The binder, a nanobody, covers a patch of strands, an adjoining loop and a helical face on its target, a phage ABA sandwich domain-containing protein. All structures here are computed, and so is every verdict on whether an edit strengthens, weakens or preserves binding.

Target sequence: MANLIPQIAQMLGVELGEEFKIKGYEEWFYKFDNDRVLMFKHNDDVKMPVAPVSVYVAFLALLRGECEIIKLPWKPKKGETYYTFALLGDKWVVRSSWWGGFPNEYALLDKGWVYRTCEKAQAALPAVAKEIGVEYEL

Starting nanobody: QVQLVESGGGLVQAGGSLRLSCAASRSISDDYLMGWYRQAPGKQRELVADINSDGDARYADSVKGRFTIARDNAKNTAYLQMNSLKPEDTAVYYCNAENIYDIDPELWGQGTQVTVSS

In silico complex, binder last:
Amino acid sequence: MANLIPQIAQMLGVELGEEFKIKGYEEWFYKFDNDRVLMFKHNDDVKMPVAPVSVYVAFLALLRGECEIIKLPWKPKKGETYYTFALLGDKWVVRSSWWGGFPNEYALLDKGWVYRTCEKAQAALPAVAKEIGVEYEL
Amino acid sequence: QVQLVESGGGLVQAGGSLRLSCAASRSISDDYLMGWYRQAPGKQRELVADINSDGDARYADSVKGRFTIARDNAKNTAYLQMNSLKPEDTAVYYCNAENIYDIDPELWGQGTQVTVSS
């Protein structure tokens, strides 16, 4: 019997291991692994060890088309390179870092200042600098 | 207020070693991640190594096994031991300190030149 979880994830527009939210159930984060859907909160090692009934309620509502996935902005995996901003002298510039899951990194993510590539961060910098009233250098 | 001052750069033959130091002018709390970036002409500043207050270190793949970062919390100083240097390691090396609980601007040093001749 074939495992349908990867196919269901693909049909819903998410990858295995990709975190997402479900509209109407936004208290939690969700993801598929190879054999289940997980419901959890960020910035801790604590996950629900078993998919609770509320995970299945949200999942069934999603499959029935009664709600929809909320795609999250890209987030780095632990150890993965990401790009953000730094203040060098009096000018903002792009810098890289490695994702550690630190509170400051989640704060950057909430501001939308975490980018997969240097090019994306560079493209965003002029608008960000204008919004907050700072000088920048590409 | 807090300043980072790098030292230890210079000219060295390929295969040689250098030790960089980064001293903070005032106490750096345990909340800070200290690290080294480098920037070659025409390239973006890249993260080379960092280390937390507990001594847990991370390295770029290009320097693993050759570079070692260390931290002396009592002296508010981080060190980068660079062994088996290659011409492609030529860059200005910058010390960095970042508070892992706050998005306030991180601290940067002025940079120290490392030049590796072939």

Numbering is sequential along each chain, without an antibody scheme. Residues belong to the binder unless marked as the target's. Each round edits the baseline, the best design so far.

Problem: Evaluate the effect of Ile100Leu and Tyr101Phe, both in the CDR3 loop, on affinity.

Solution: No discernible effect is predicted, so the baseline stays. Leu100 keeps isoleucine's packing on target Phe102 and its backbone hydrogen bond with target Asn104. Phe101 still rests on target Pro103, suggesting that the tyrosine hydroxyl is dispensable.

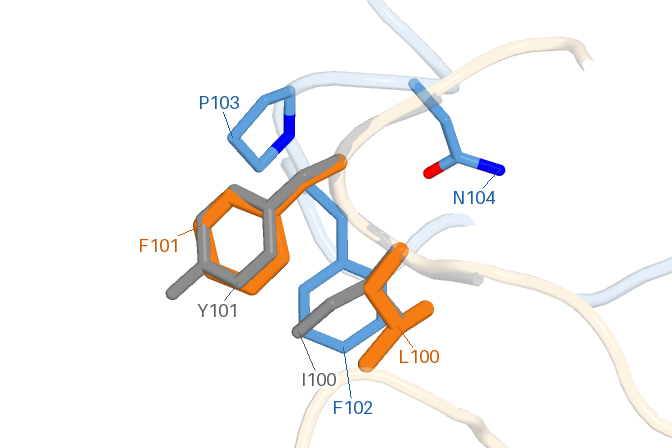
Ile100Leu and Tyr101Phe beside target Phe102, Pro103 and Asn104, with old side chains gray, new ones orange and target residues blue. These views use one predicted model apiece and draw its polar contacts as dashes; the text goes by what most predictions agree on, which may be fewer bonds.

Problem: Do Tyr101Trp and Ile103Leu weaken the interaction?

Solution: No, the modelled interaction is essentially unaffected, and neither edit is kept. The larger ring still meets target Pro103. Leu103, similar to isoleucine in size and hydrophobicity, covers the same helical target residues: Asn104, Ala107, Leu108 and Lys111.

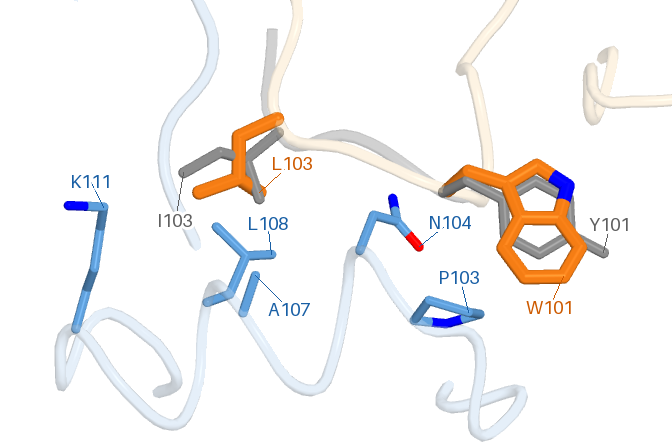
Tyr101Trp and Ile103Leu with target Pro103, Asn104, Ala107, Leu108 and Lys111.

Problem: How do Tyr101His and Asp102Arg change affinity?

Solution: They are predicted to raise it, and both enter the baseline. His101 only grazes target Asp44, Pro103 and Asn104, giving up tyrosine's packing, while position 102 brushes target Asn104 before and after. Framework Tyr37 gains packing on target Arg95, but Ile103 and Trp108 lose some of theirs. These contacts do not explain the gain.

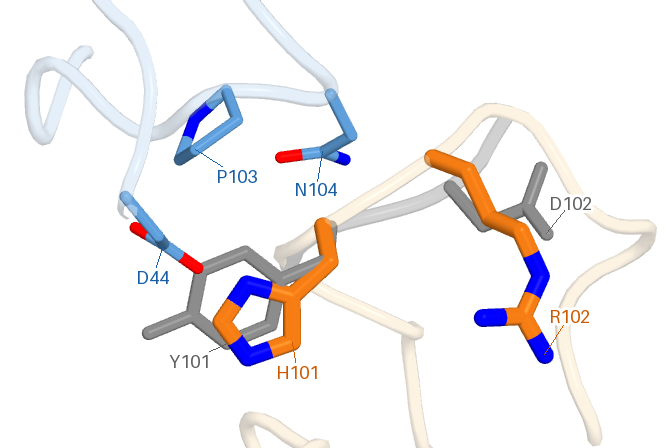
Tyr101His and Asp102Arg near target Asp44, Pro103 and Asn104.

Problem: Evaluate the effect of the CDR3 edits Glu98Arg and Glu106Asp.

Solution: Predicted affinity increases, and both are carried forward. Position 98 trades a salt bridge with target Arg95 and a hydrogen bond to target Asn104 for packing on that arginine, despite their like charges, and a hydrogen bond to target Ser97. The shorter Asp106 retains its own salt bridge to target Arg95. Trp108 gains a hydrogen bond to the backbone of target Leu87, while Tyr37 loses one to target Arg95. Perhaps one acidic partner suffices for this arginine, but neither edit can be credited alone.

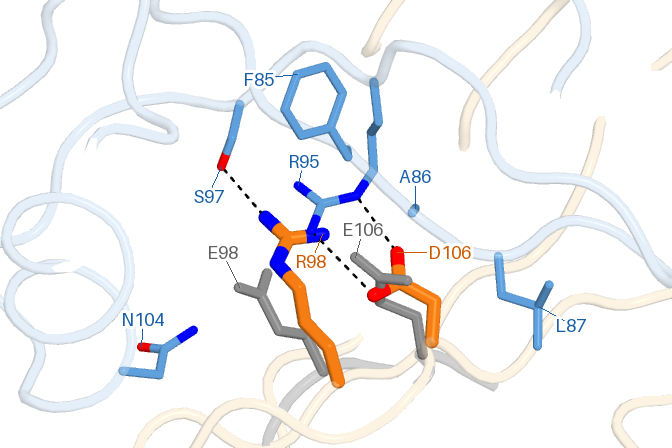
Glu98Arg and Glu106Asp among target Ala86, Leu87, Arg95, Ser97 and Asn104.

Problem: Do Asn96Tyr and Asp106Glu, in CDR3, weaken the interaction?

Solution: Yes, the model has it weakening, so both are dropped. Tyr96 packs against and hydrogen-bonds to target Arg95, which asparagine hardly reached. Glu106 keeps the salt bridge and bonds to the backbone of target Leu87. However, Arg98, Trp108 and position 106 all stop packing on target Arg95, so the larger side chains may disturb the fit around it.

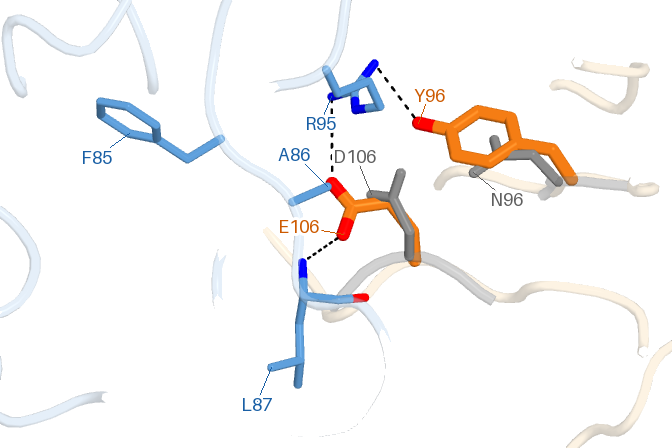
Asn96Tyr and Asp106Glu around target Ala86, Leu87 and Arg95.

Problem: How do Asp50Phe, in CDR2, and Asn96Glu change affinity?

Solution: They are expected to lower it sharply and are discarded. Phe50 lies against target Trp98 as aspartate did, and Glu96 adds a salt bridge to target Arg95. But Arg58 loses its hydrogen bond to the backbone of target Trp98, and Asp106 loses packing on target Ala86 and Arg95. The new groups may unsettle established contacts.

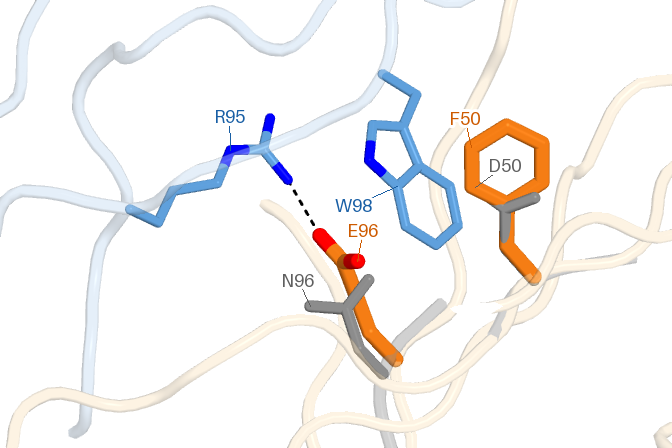
Asp50Phe and Asn96Glu with target Arg95 and Trp98.

Problem: Evaluate the effect of Arg102Gln and Asp106Ser.

Solution: Computed affinity decreases, and the baseline stands. Position 102 remains at the fringe of target Asn104. Ser106 replaces the salt bridge to target Arg95 with a neutral hydrogen bond and gives up packing on target Ala86 and Arg95, making it the likelier cause.

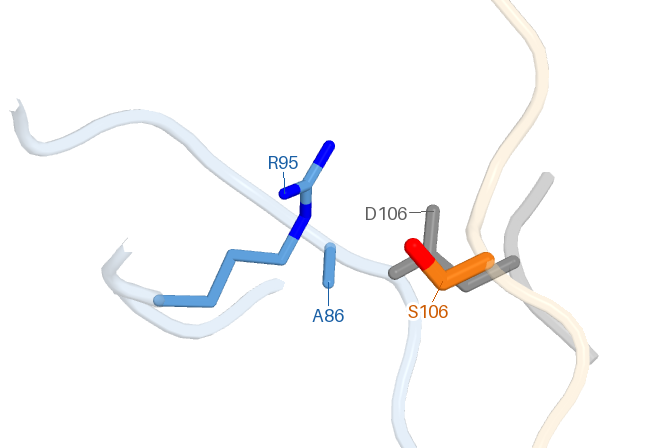
Asp106Ser beside target Ala86 and Arg95.

Problem: Do His101Ser and Arg102Tyr weaken the interaction?

Solution: No, predicted binding hardly moves, and neither is adopted. Old and new side chains alike only skim the target, 101 at Pro103 and Asn104 and 102 at Asn104, which may be why such different chemistry is tolerated.

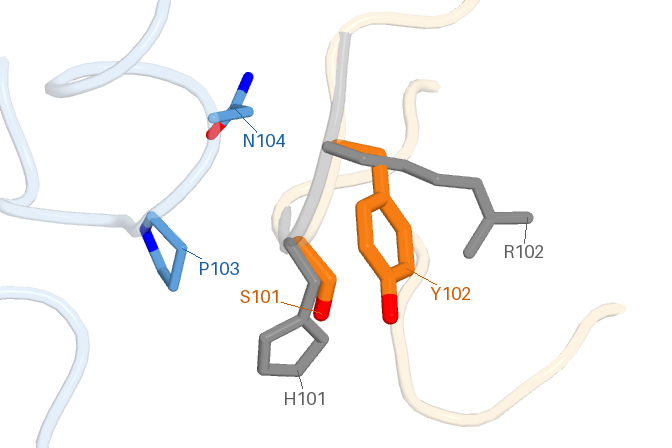
His101Ser and Arg102Tyr near target Pro103 and Asn104.

Problem: How do Arg98Lys and Asp106Met change affinity?

Solution: A steep fall is predicted, so both are rejected. Lys98 keeps the hydrogen bond to target Ser97 but no longer packs on target Arg95. Met106 touches target Ala86 yet cannot form a salt bridge. Losing both partners of the target arginine plausibly drives the drop, and Trp108 also leaves target Leu88.

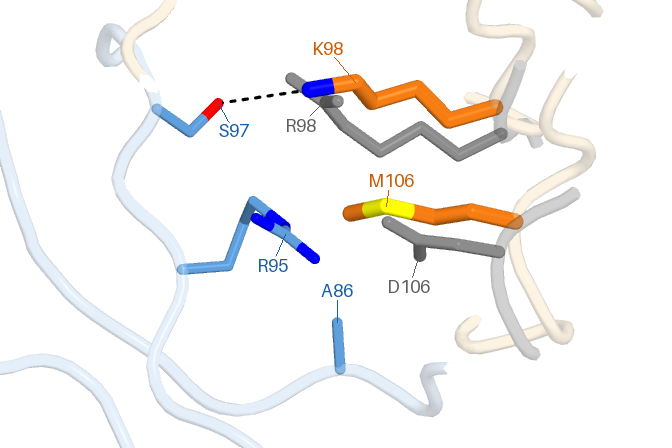
Arg98Lys and Asp106Met with target Ala86, Arg95 and Ser97.

Problem: Evaluate the effect of Asn96Trp and Arg98Tyr.

Solution: Modelled affinity decreases, leaving the baseline unchanged. Both rings pack on target Arg95, and Tyr98 preserves the hydrogen bond to target Ser97. Yet framework Trp108 loses its packing on target Arg95, and Arg45 on target Leu88, possibly because the added bulk crowds the interface.

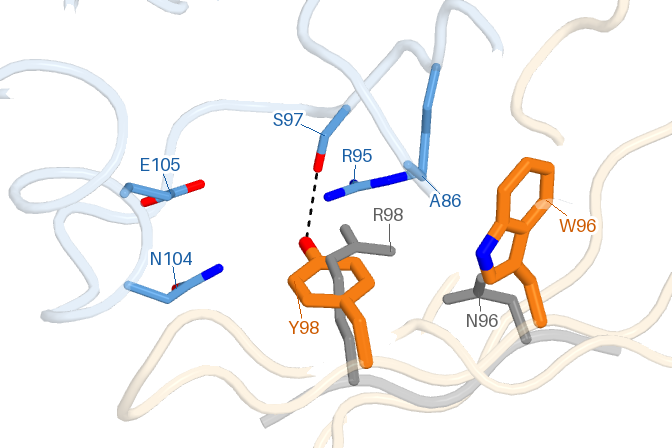
Asn96Trp and Arg98Tyr around target Arg95, Ser97 and Asn104.

Problem: Do His101Tyr and Arg102Asp weaken the interaction?

Solution: No, it is computed to be about the same, and the baseline keeps His101 and Arg102. Tyr101 regains packing on target Pro103, while Asp102, like arginine, scarcely meets target Asn104. This reverses the third round, so that pair's earlier advantage is not evident once Arg98 and Asp106 are present.

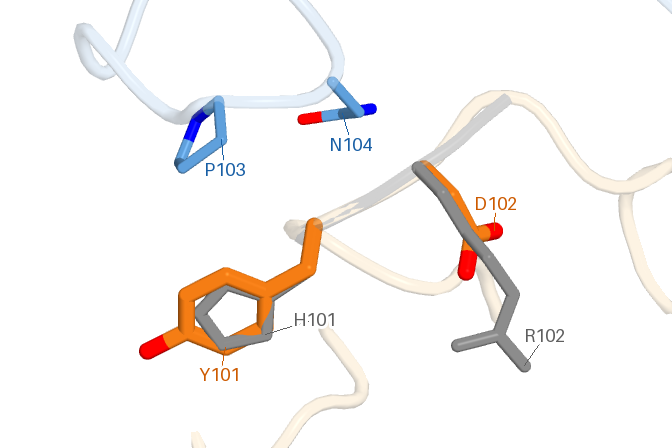
His101Tyr and Arg102Asp beside target Pro103 and Asn104.

Problem: How do the CDR3 edits Ile100Pro and Pro105Ile change affinity?

Solution: They are predicted to lower it, and neither is retained. Pro100 maintains the contacts with target Phe102 and Asn104, but Ile105 loses proline's packing on target Leu87 and finds no lasting replacement. That loss, or altered loop stiffness from moving a proline, could be responsible.

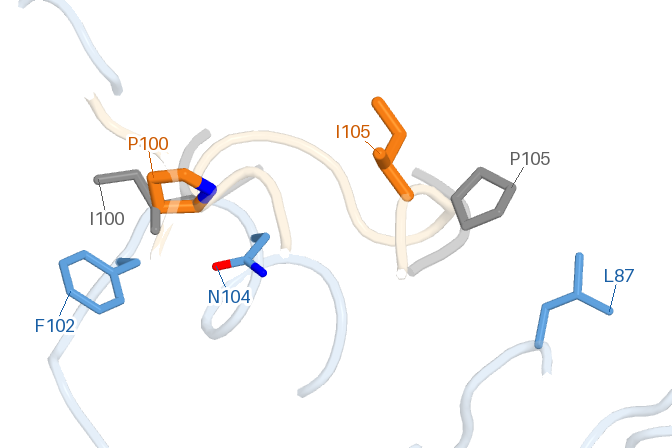
Ile100Pro and Pro105Ile with target Leu87, Phe102 and Asn104.

Problem: Evaluate the effect of Arg98Ser and Asp106Thr.

Solution: Expected affinity decreases, so the baseline holds. Ser98 loses arginine's contacts with target Arg95 and Ser97. Thr106 gives up the salt bridge and only brushes target Ala86, Leu87 and Arg95. Tyr37 recovers its hydrogen bond to target Arg95, apparently too little to compensate.

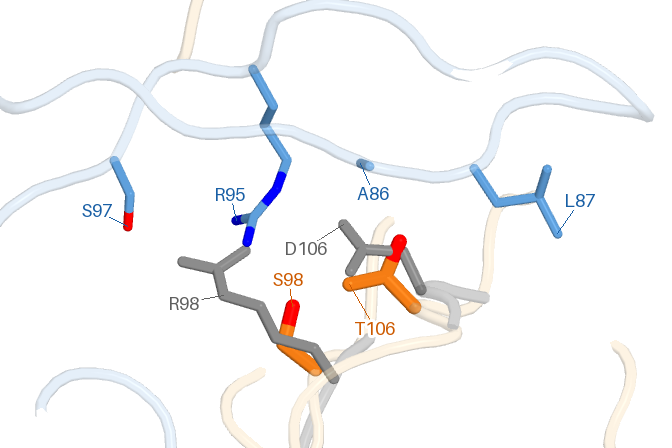
Arg98Ser and Asp106Thr near target Ala86, Leu87, Arg95 and Ser97.

Problem: Do Tyr59Met, in CDR2, and Asp106Tyr weaken the interaction?

Solution: Yes, severely in the prediction, and both are set aside. Position 59 has little contact with target Trp98 either way. Tyr106 still packs on target Ala86 and Arg95, but offers the arginine only a neutral hydrogen bond, and Arg98 stops packing there. The missing negative charge is a likely contributor.

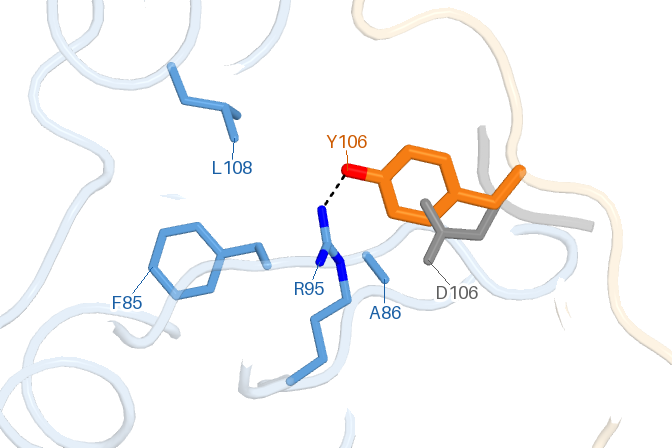
Asp106Tyr among target Phe85, Ala86, Arg95 and Leu108.

Problem: How do Arg98Gln and His101Ser change affinity?

Solution: The model leaves it about unchanged, and the baseline stays. Ser101 is as peripheral as histidine. Gln98 only grazes target Arg95 and Ser97, so arginine's packing and hydrogen bond seem dispensable while Asp106 remains.

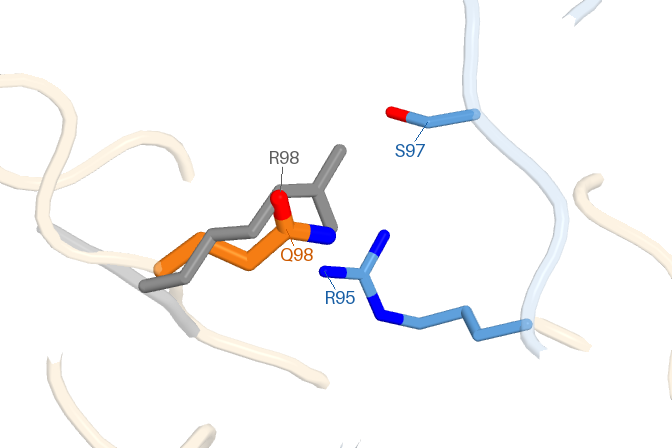
Arg98Gln beside target Arg95 and Ser97.

The best design comes from the fourth round and carries Glu98Arg, Tyr101His, Asp102Arg and Glu106Asp. It is predicted to bind far better than the start, with a confidently modelled interface.

Final sequence: QVQLVESGGGLVQAGGSLRLSCAASRSISDDYLMGWYRQAPGKQRELVADINSDGDARYADSVKGRFTIARDNAKNTAYLQMNSLKPEDTAVYYCNARNIHRIDPDLWGQGTQVTVSS

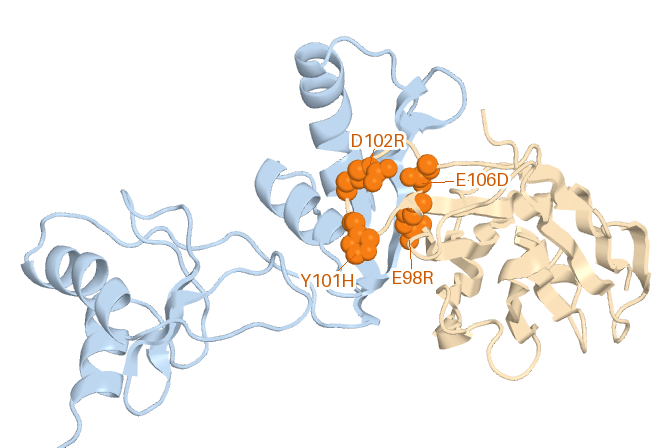
The final complex, target pale blue and binder pale orange, with side chains that differ from the start as orange spheres.

The predictions favor a short acidic side chain at binder position 106, paired with target Arg95. Every replacement of Asp106 fared worse, although each came with a second edit. Position 98 accepts arginine or glutamine, while 101 and 102 tolerate varied chemistry.

The favored design also holds isoleucine at 100 and 103 against target Phe102 and the helix, with leucine serving equally well, and Pro105 against target Leu87. Leu47, Asp50, Arg58 and Ala60 surround target Trp98, while Tyr37, Arg45 and Trp108 meet the strands, though of these only Asp50 was varied. On the evidence of paired edits, the predictions argue against bulk or an extra acid at 96, phenylalanine at 50, moving the proline from 105 to 100, and above all losing the charge at 106.